Client: The target is L-carnitine dehydrogenase from Alphaproteobacteria: MNDALFQSAFRVLPDWVDYNGHMGDFAYGIAFSRSVTALMEEIGLGEAYRAENQATLYTLEMRIGYQRECHEGDAFTVATRVLAVDAKRMHLYQEMLDESGERLAWCEQVLLHVARKSGKPKAAPFPPVAAAHLQEMEMAQRDIPYPDWLNRRTGLG
The starting nanobody, numbered sequentially along its chain, is: EVQLLESGGGEVQPGGSLRLSCAASGFTFSSPAQSWYRQAPGKQREWVSHIISSGYTFYAESVKGRFTISRDNAKNTLYLQMSSLRAEDTAVYYCARGMILDGDFEKVWGQGTLVTVKP

Here is the predicted structure of the unmutated complex.
């Protein structure tokens, strides 16, 4: 399909700025998380799927790197990339980009698919259509260069 | 500015067919995920069908095999072809699209179109 990553458009909301008038660190997380919500709707893991299947996504890890500040009313986009997917988990990388295409922040997320089995939440395989869609995204995006900080998965020793 | 408008509802006999349409305006997003929902009198709104950006379609078990969702991106129109209609399909049918508006993920709804299947 198109070579573009999945993108969501935002503006910095009044409630997203701190006492210095800058977008607060928490608000970056909100934007990254809501971009995942939008992506899930597009691949068949949205609200209807979750209600019908008593399923959800748990965030297992979220790492955010903050690079440039932004202010109330600023427009930005979040571009989301699928780095990897296995039977039950997805590994996403996201960049927050200003109107000129400059990166404001980045995010790396690992999410787990969870469904209720006998009334108990348990990790469960993605349904086949969603799994296929995630795999297609990963394959289509595979040639996009990795940023250096993604290769530093282990902590400083 | 984003608007969804359903049409095509009406009265039909059991076993009959109807095609619902949902015209969209104010959108800049191509091929967004879109859904049909319905609400029977005295009941909560329930999901009926969903089409995602890749074109795959999904159906609630109660309508699987009888309803077909489709879209025409050139006309920015979503369709629900309903066949083998039953009394329990009587409801107001709504189309919906999820999108980021101002920073929040929101579901935009149409006004609904009534489908009545005679008892």
């Amino acid at each position: 399909m198109n070579d573009a990553l999945f993108q969501s458009a935002f503006r910095v909301l009044p409630d997203w700025v701190d006492y210095n008038g800058h977008m607060g660190d928490f608000a970056y997380g909100i934007a990254f998380s809501r971009s995942v919500t939008a992506l899930m709707e597009e691949i068949g893991l949205g609200e209807a799927y979750r209600a019908e299947n008593q399923a959800t996504l748990y965030t297992l890890e979220m790492r955010i790197g903050y690079q440039r500040e932004c202010h109330e009313g600023d427009a930005f986009t979040v571009a989301t990339r699928v780095l990897a997917v296995d039977a039950k988990r997805m590994h996403l990388y996201q960049e927050m980009l200003d109107e000129s295409g400059e990166r404001l922040a980045w995010c790396e997320q690992v999410l787990l698919h969870v469904a209720r089995k006998s009334g108990k939440p348990k990790a469960a395989p993605f349904p086949p259509v969603a799994a296929a869609h995630l795999q297609e995204m990963e394959m289509a995006q595979r040639d996009i260069p990795y940023p250096d900080w993604l290769n530093r998965r282990t902590g400083l020793g | 500015e984003v608007q969804l408008l359903e049409s095509g509802g009406g009265e039909v006999q059991p076993g009959g067919s109807l095609r619902l349409s949902c015209a969209a305006s104010g959108f800049t997003f191509s091929s967004p995920a879109q859904s049909w929902y319905r609400q029977a009198p005295g009941k909560q709104r329930e999901w009926v069908s969903h089409i995602i950006s890749s074109g795959y379609t999904f159906y609630a078990e109660s309508v699987k095999g009888r309803f077909t969702i489709s879209r025409d991106n050139a006309k920015n129109t979503l369709y629900l072809q309903m066949s083998s209609l039953r009394a329990e399909d009587t409801a107001v049918y709504y189309c919906a699209r999820g999108m980021i508006l101002d920073g929040d993920f929101e579901k935009v709804w149409g006004q609904g179109t009534l489908v009545t299947v005679k008892p």

Consultant: All structures and binding changes here are computed predictions, unconfirmed by measurement.

Client: Could you help me understand how I52S affects recognition of the target?

Consultant: Predicted recognition improves, so this becomes the working design. In CDR2, Ile52 rests against the target's Glu42 and Ile43, while serine touches only Glu42. The binder's Tyr56 gains contacts with target His133 and Glu136, including a hydrogen bond to the latter, though packing against target Glu52 and Ala38 is partly lost elsewhere. A smaller side chain may let the loop settle differently.

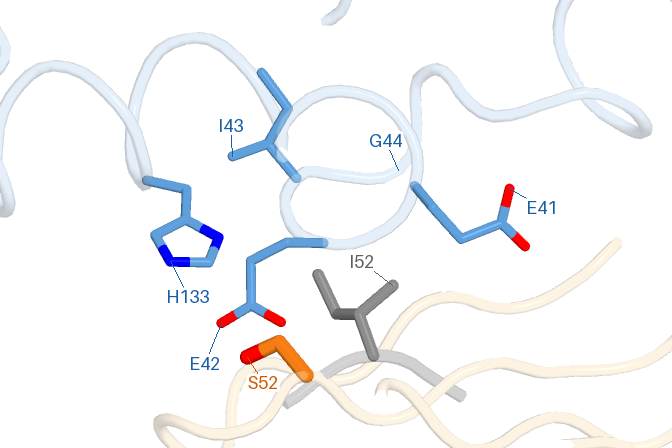
I52S near target Glu42 and Ile43, with the old side chain gray, the new one orange and target residues blue. Each close-up shows one of several predicted models, with close polar atoms joined by dashes; some don't hold up in repeat predictions, and the text doesn't count them.

Client: Does S52H show enhanced affinity over the working design?

Consultant: No, predicted affinity is greatly diminished. Serine fits against target Glu42, whereas the histidine variant cannot be placed reliably. The ring is probably too bulky here, so Ser52 stays.

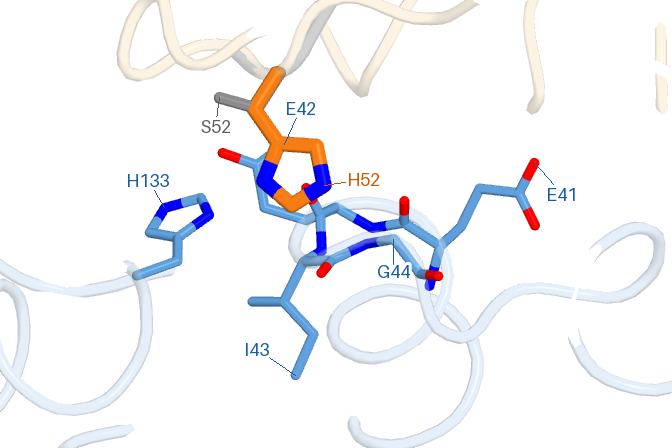
S52H laid onto the earlier design's pose, near target Glu42 and Ile43.

Client: Does I100L improve binding?

Consultant: No, it makes predicted binding much worse. Ile100 in CDR3 lies against the target's Phe10 and Arg34, and leucine yields no dependable structure of the complex. Both are hydrophobic and equal in size, so isoleucine's branching seems to matter.

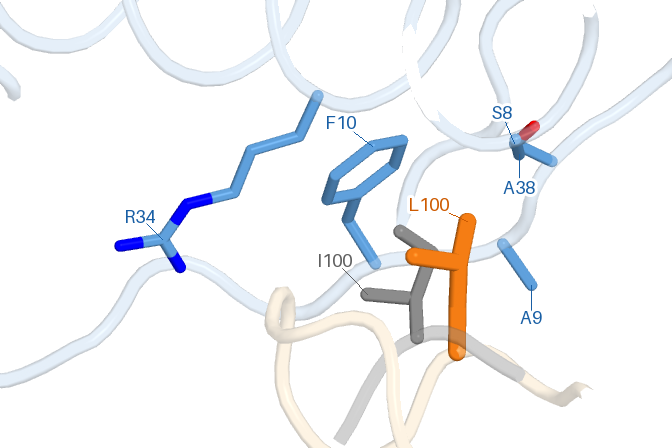
I100L beside target Phe10, Arg34 and Ala38.

Client: Should I prioritize D104G when choosing which binders to make?

Consultant: No, deprioritize it; expected binding falls sharply. Asp104 in CDR3 leans on target Arg34 and forms a salt bridge with it. Glycine removes that charge and may loosen the loop, but the variant's placement is too uncertain to tell which matters.

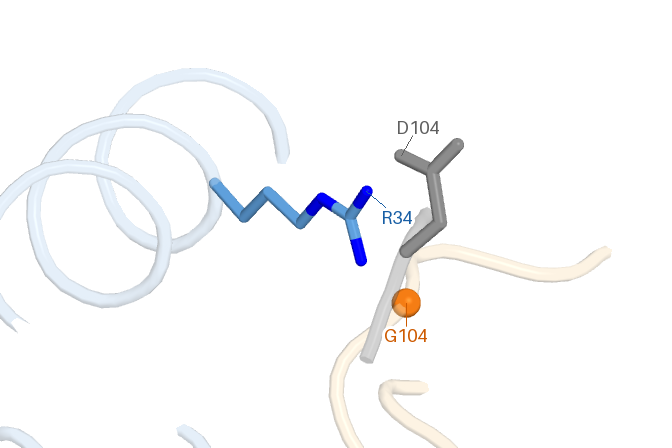
D104G beside target Arg34.

Client: What do T57Q and F105L together do to recognition?

Consultant: Recognition is predicted to suffer badly. The binder's Thr57 only grazes target Val129, while its Phe105 covers Thr37, Ala38 and Glu41 on a target helix. No convincing arrangement emerges for the variant. Losing the broad aromatic ring is a plausible cause, but this round cannot separate the mutations.

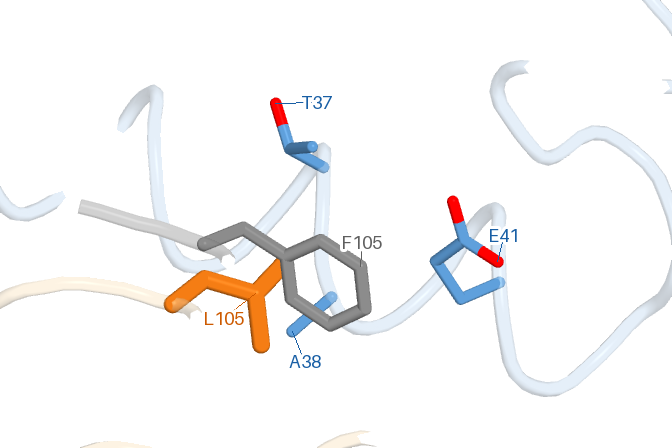
F105L beside target Thr37, Ala38 and Glu41.

Client: Does D104Y with F105Q enhance affinity?

Consultant: No, computed affinity is much diminished, and the binding geometry is unclear. The pair removes both the charge facing target Arg34 and the ring lying along the helix. Either loss, or the bulk of the new tyrosine, could be responsible.

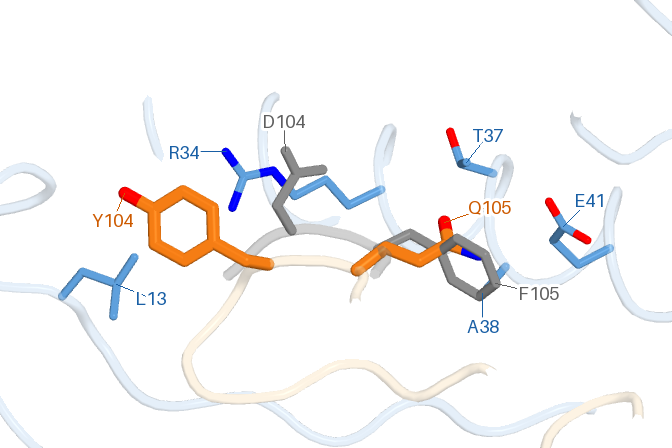
D104Y and F105Q near target Arg34, Thr37, Ala38 and Glu41.

Client: Does K107N improve binding?

Consultant: No, it makes modelled binding worse. In the working design, Lys107 of CDR3 forms a salt bridge with target Glu41. The shorter, neutral asparagine makes no lasting contact, suggesting that reach and positive charge both help. The working design still carries only I52S.

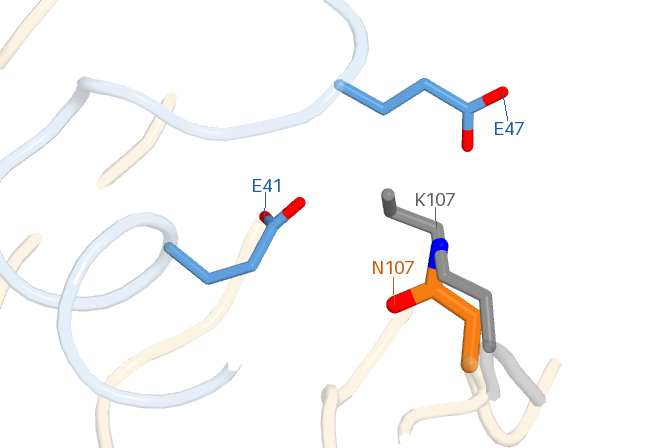
K107N near target Glu41 and Glu47.

Client: Should I prioritize F58Q?

Consultant: Yes, predicted binding rises greatly, and the mutation joins the working design. Phe58 in CDR2 sits against target Ile43, Gly44 and Val129. Glutamine keeps the packing with Gly44 and Val129 and hydrogen-bonds to the Ile43 backbone, while the binder's Ala33 gains packing against target Glu42. An amide may suit this exposed backbone better than a nonpolar ring does.

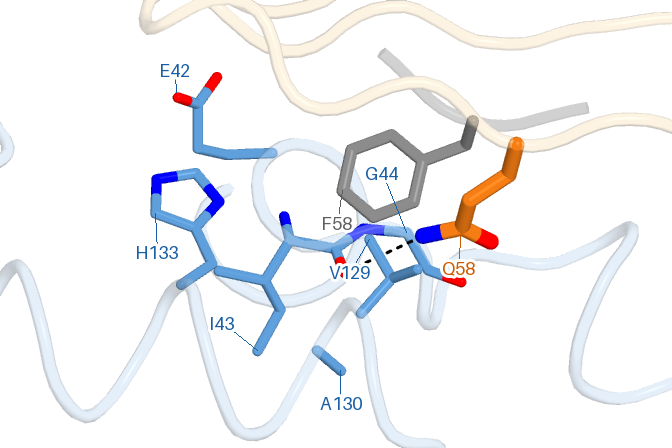
F58Q beside target Ile43, Gly44 and Val129.

Client: How does D104G combined with K107R affect recognition?

Consultant: Predicted recognition looks essentially the same, so neither is kept. The binder's Arg107 preserves the salt bridge to target Glu41, while Gly104 scarcely reaches target Arg34. A backbone hydrogen bond appears between binder Asp102 and target Arg11, and binder Gln58 loses its bond to Ile43.

Glycine was very costly earlier, so its effect evidently depends on context. Arg107, the presence of Gln58 or the new backbone bond might compensate.

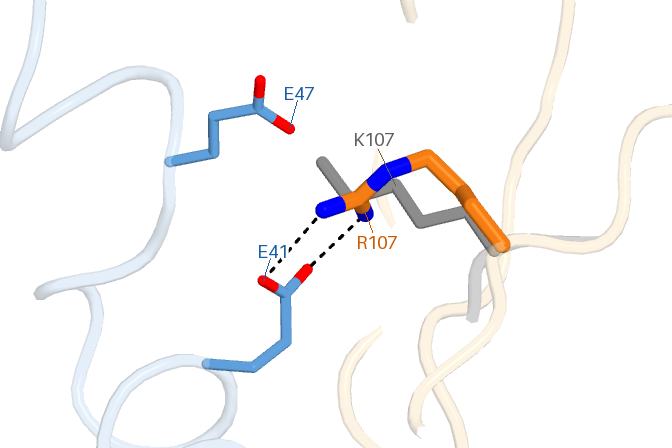
K107R near target Glu41 and Glu47.

Client: Does S54V show enhanced affinity over the working design?

Consultant: Yes, modelled affinity is enhanced, and Val54 is carried forward. This CDR2 position trades a hydrogen bond to target His133 for packing against it. A small hydrophobic group may serve better there than a hydroxyl that water can also satisfy. The binder's Gln58 again loses its bond to target Ile43, so that bond seems dispensable.

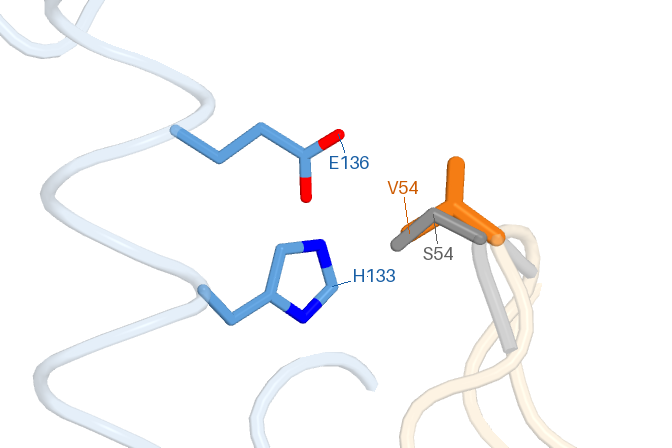
S54V beside target His133 and Glu136.

Client: Does P32N improve binding?

Consultant: No, it's predicted to be roughly neutral, so Pro32 stays. Either residue at this CDR1 position only brushes target Glu42. The backbones of binder Gly98 and Asp102 gain hydrogen bonds to target Glu41 and Arg11, respectively, while binder Tyr56 and Asp104 lose packing against Glu136 and Arg34. These shifts may cancel out.

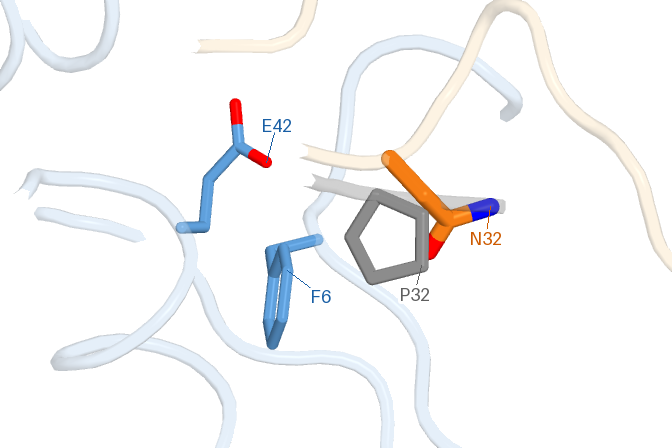
P32N near target Phe6 and Glu42.

Client: Should S53E be a priority?

Consultant: No, deprioritize it; expected binding falls. Ser53 in CDR2 hydrogen-bonds to target Glu42 through both backbone and side chain. Glutamate keeps only the backbone bond and brings its negative charge close to that of Glu42, which probably repels it.

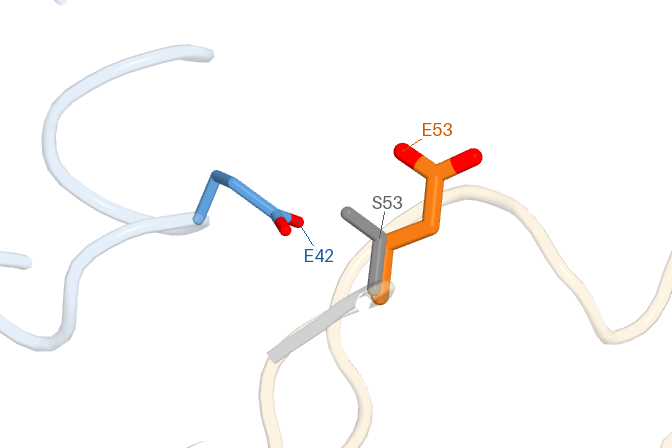
S53E beside target Glu42.

Client: I wonder what A33R does to recognition.

Consultant: It suffers severely in the prediction. Ala33 in CDR1 nestles against target Glu42 and bonds to it through the backbone. With arginine, no trustworthy bound arrangement appears. An opposite charge looks attractive, but there is probably no room for so long a side chain.

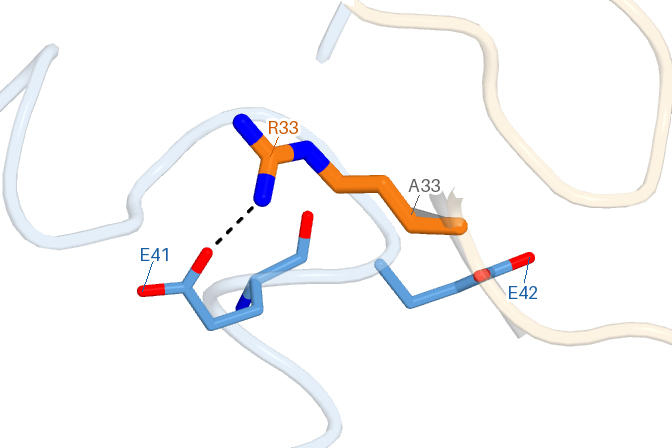
A33R near target Glu41 and Glu42.

Client: Does P32G with D104Q enhance affinity?

Consultant: Yes, predicted affinity is enhanced, and both enter the working design. The binder's Gln104 still lies against target Arg34, with a hydrogen bond replacing the salt bridge. Gly32, like proline, hardly touches target Glu42. This round alone cannot credit either mutation.

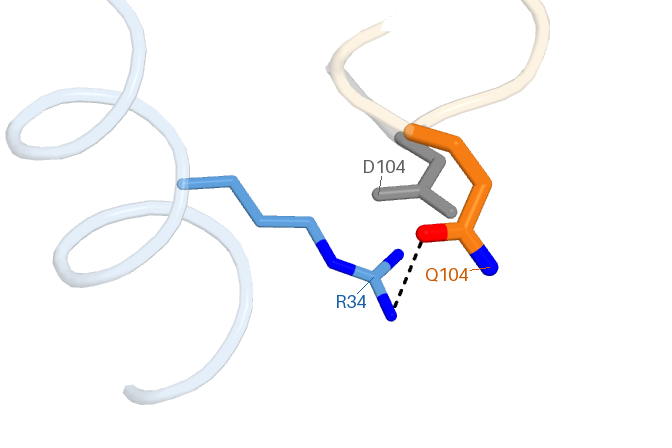
D104Q beside target Arg34.

Client: Does Q104D, restoring the aspartate, improve binding?

Consultant: No, the computed effect is roughly neutral, so Gln104 stays. The salt bridge to target Arg34 returns in place of the hydrogen bond, and binder Ser52 loses its packing against target Glu42. Since aspartate and glutamine fare alike, the previous gain probably comes from P32G. The contacts don't explain why, though glycine may relax the CDR1 backbone.

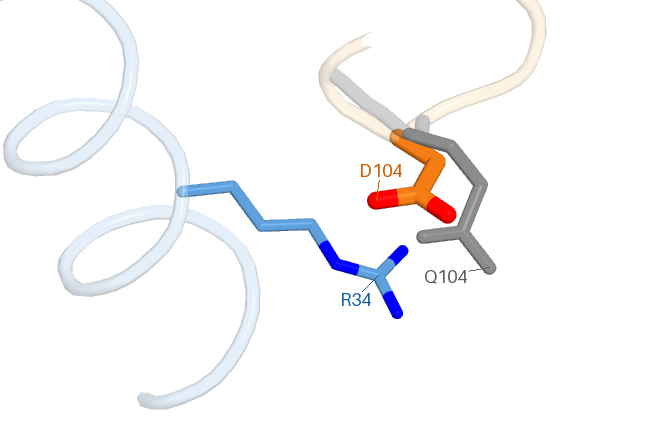
Q104D beside target Arg34.

Client: Which design ranks best overall?

Consultant: The one carrying P32G, I52S, S54V, F58Q and D104Q. It has a confidently modelled interface and is predicted to bind far better than the start. Its sequence is: EVQLLESGGGEVQPGGSLRLSCAASGFTFSSGAQSWYRQAPGKQREWVSHISSVGYTQYAESVKGRFTISRDNAKNTLYLQMSSLRAEDTAVYYCARGMILDGQFEKVWGQGTLVTVKP

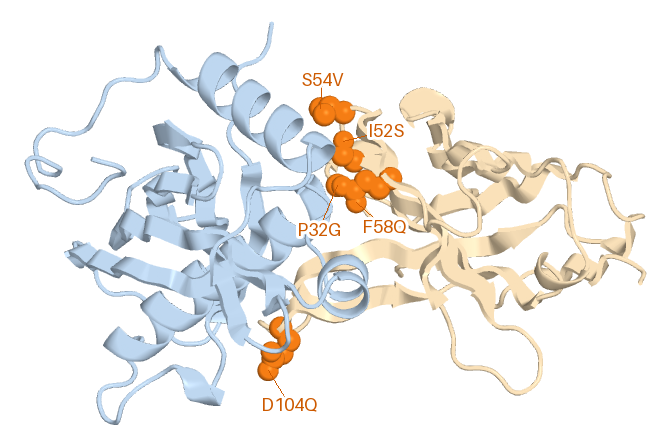
The whole final complex, with the target pale blue, the binder pale orange and side chains that differ from the start as orange spheres.

Client: What does this target want from a binder?

Consultant: Around target Glu42, the predictions favor small binder residues: Ala33, Ser52 and Ser53, with Gly32 nearby. Along the target helix from Val129 to Glu136, they favor valine at binder position 54 and glutamine over phenylalanine at 58. The binder's Tyr56 also spans that helix, while Trp47 and His50 meet target Ala48 and Glu41, though none of these three is varied.

In CDR3, they favor Ile100 against target Phe10 and Arg34, probably an aromatic Phe105, glutamine or aspartate at 104 facing Arg34, and a positive side chain at 107 near target Glu41.

They argue against bulky replacements at binder positions 33 and 52, negative charge at 53, leucine at 100 and asparagine at 107. Glycine at 104 is risky, being tolerated in only one of its two settings.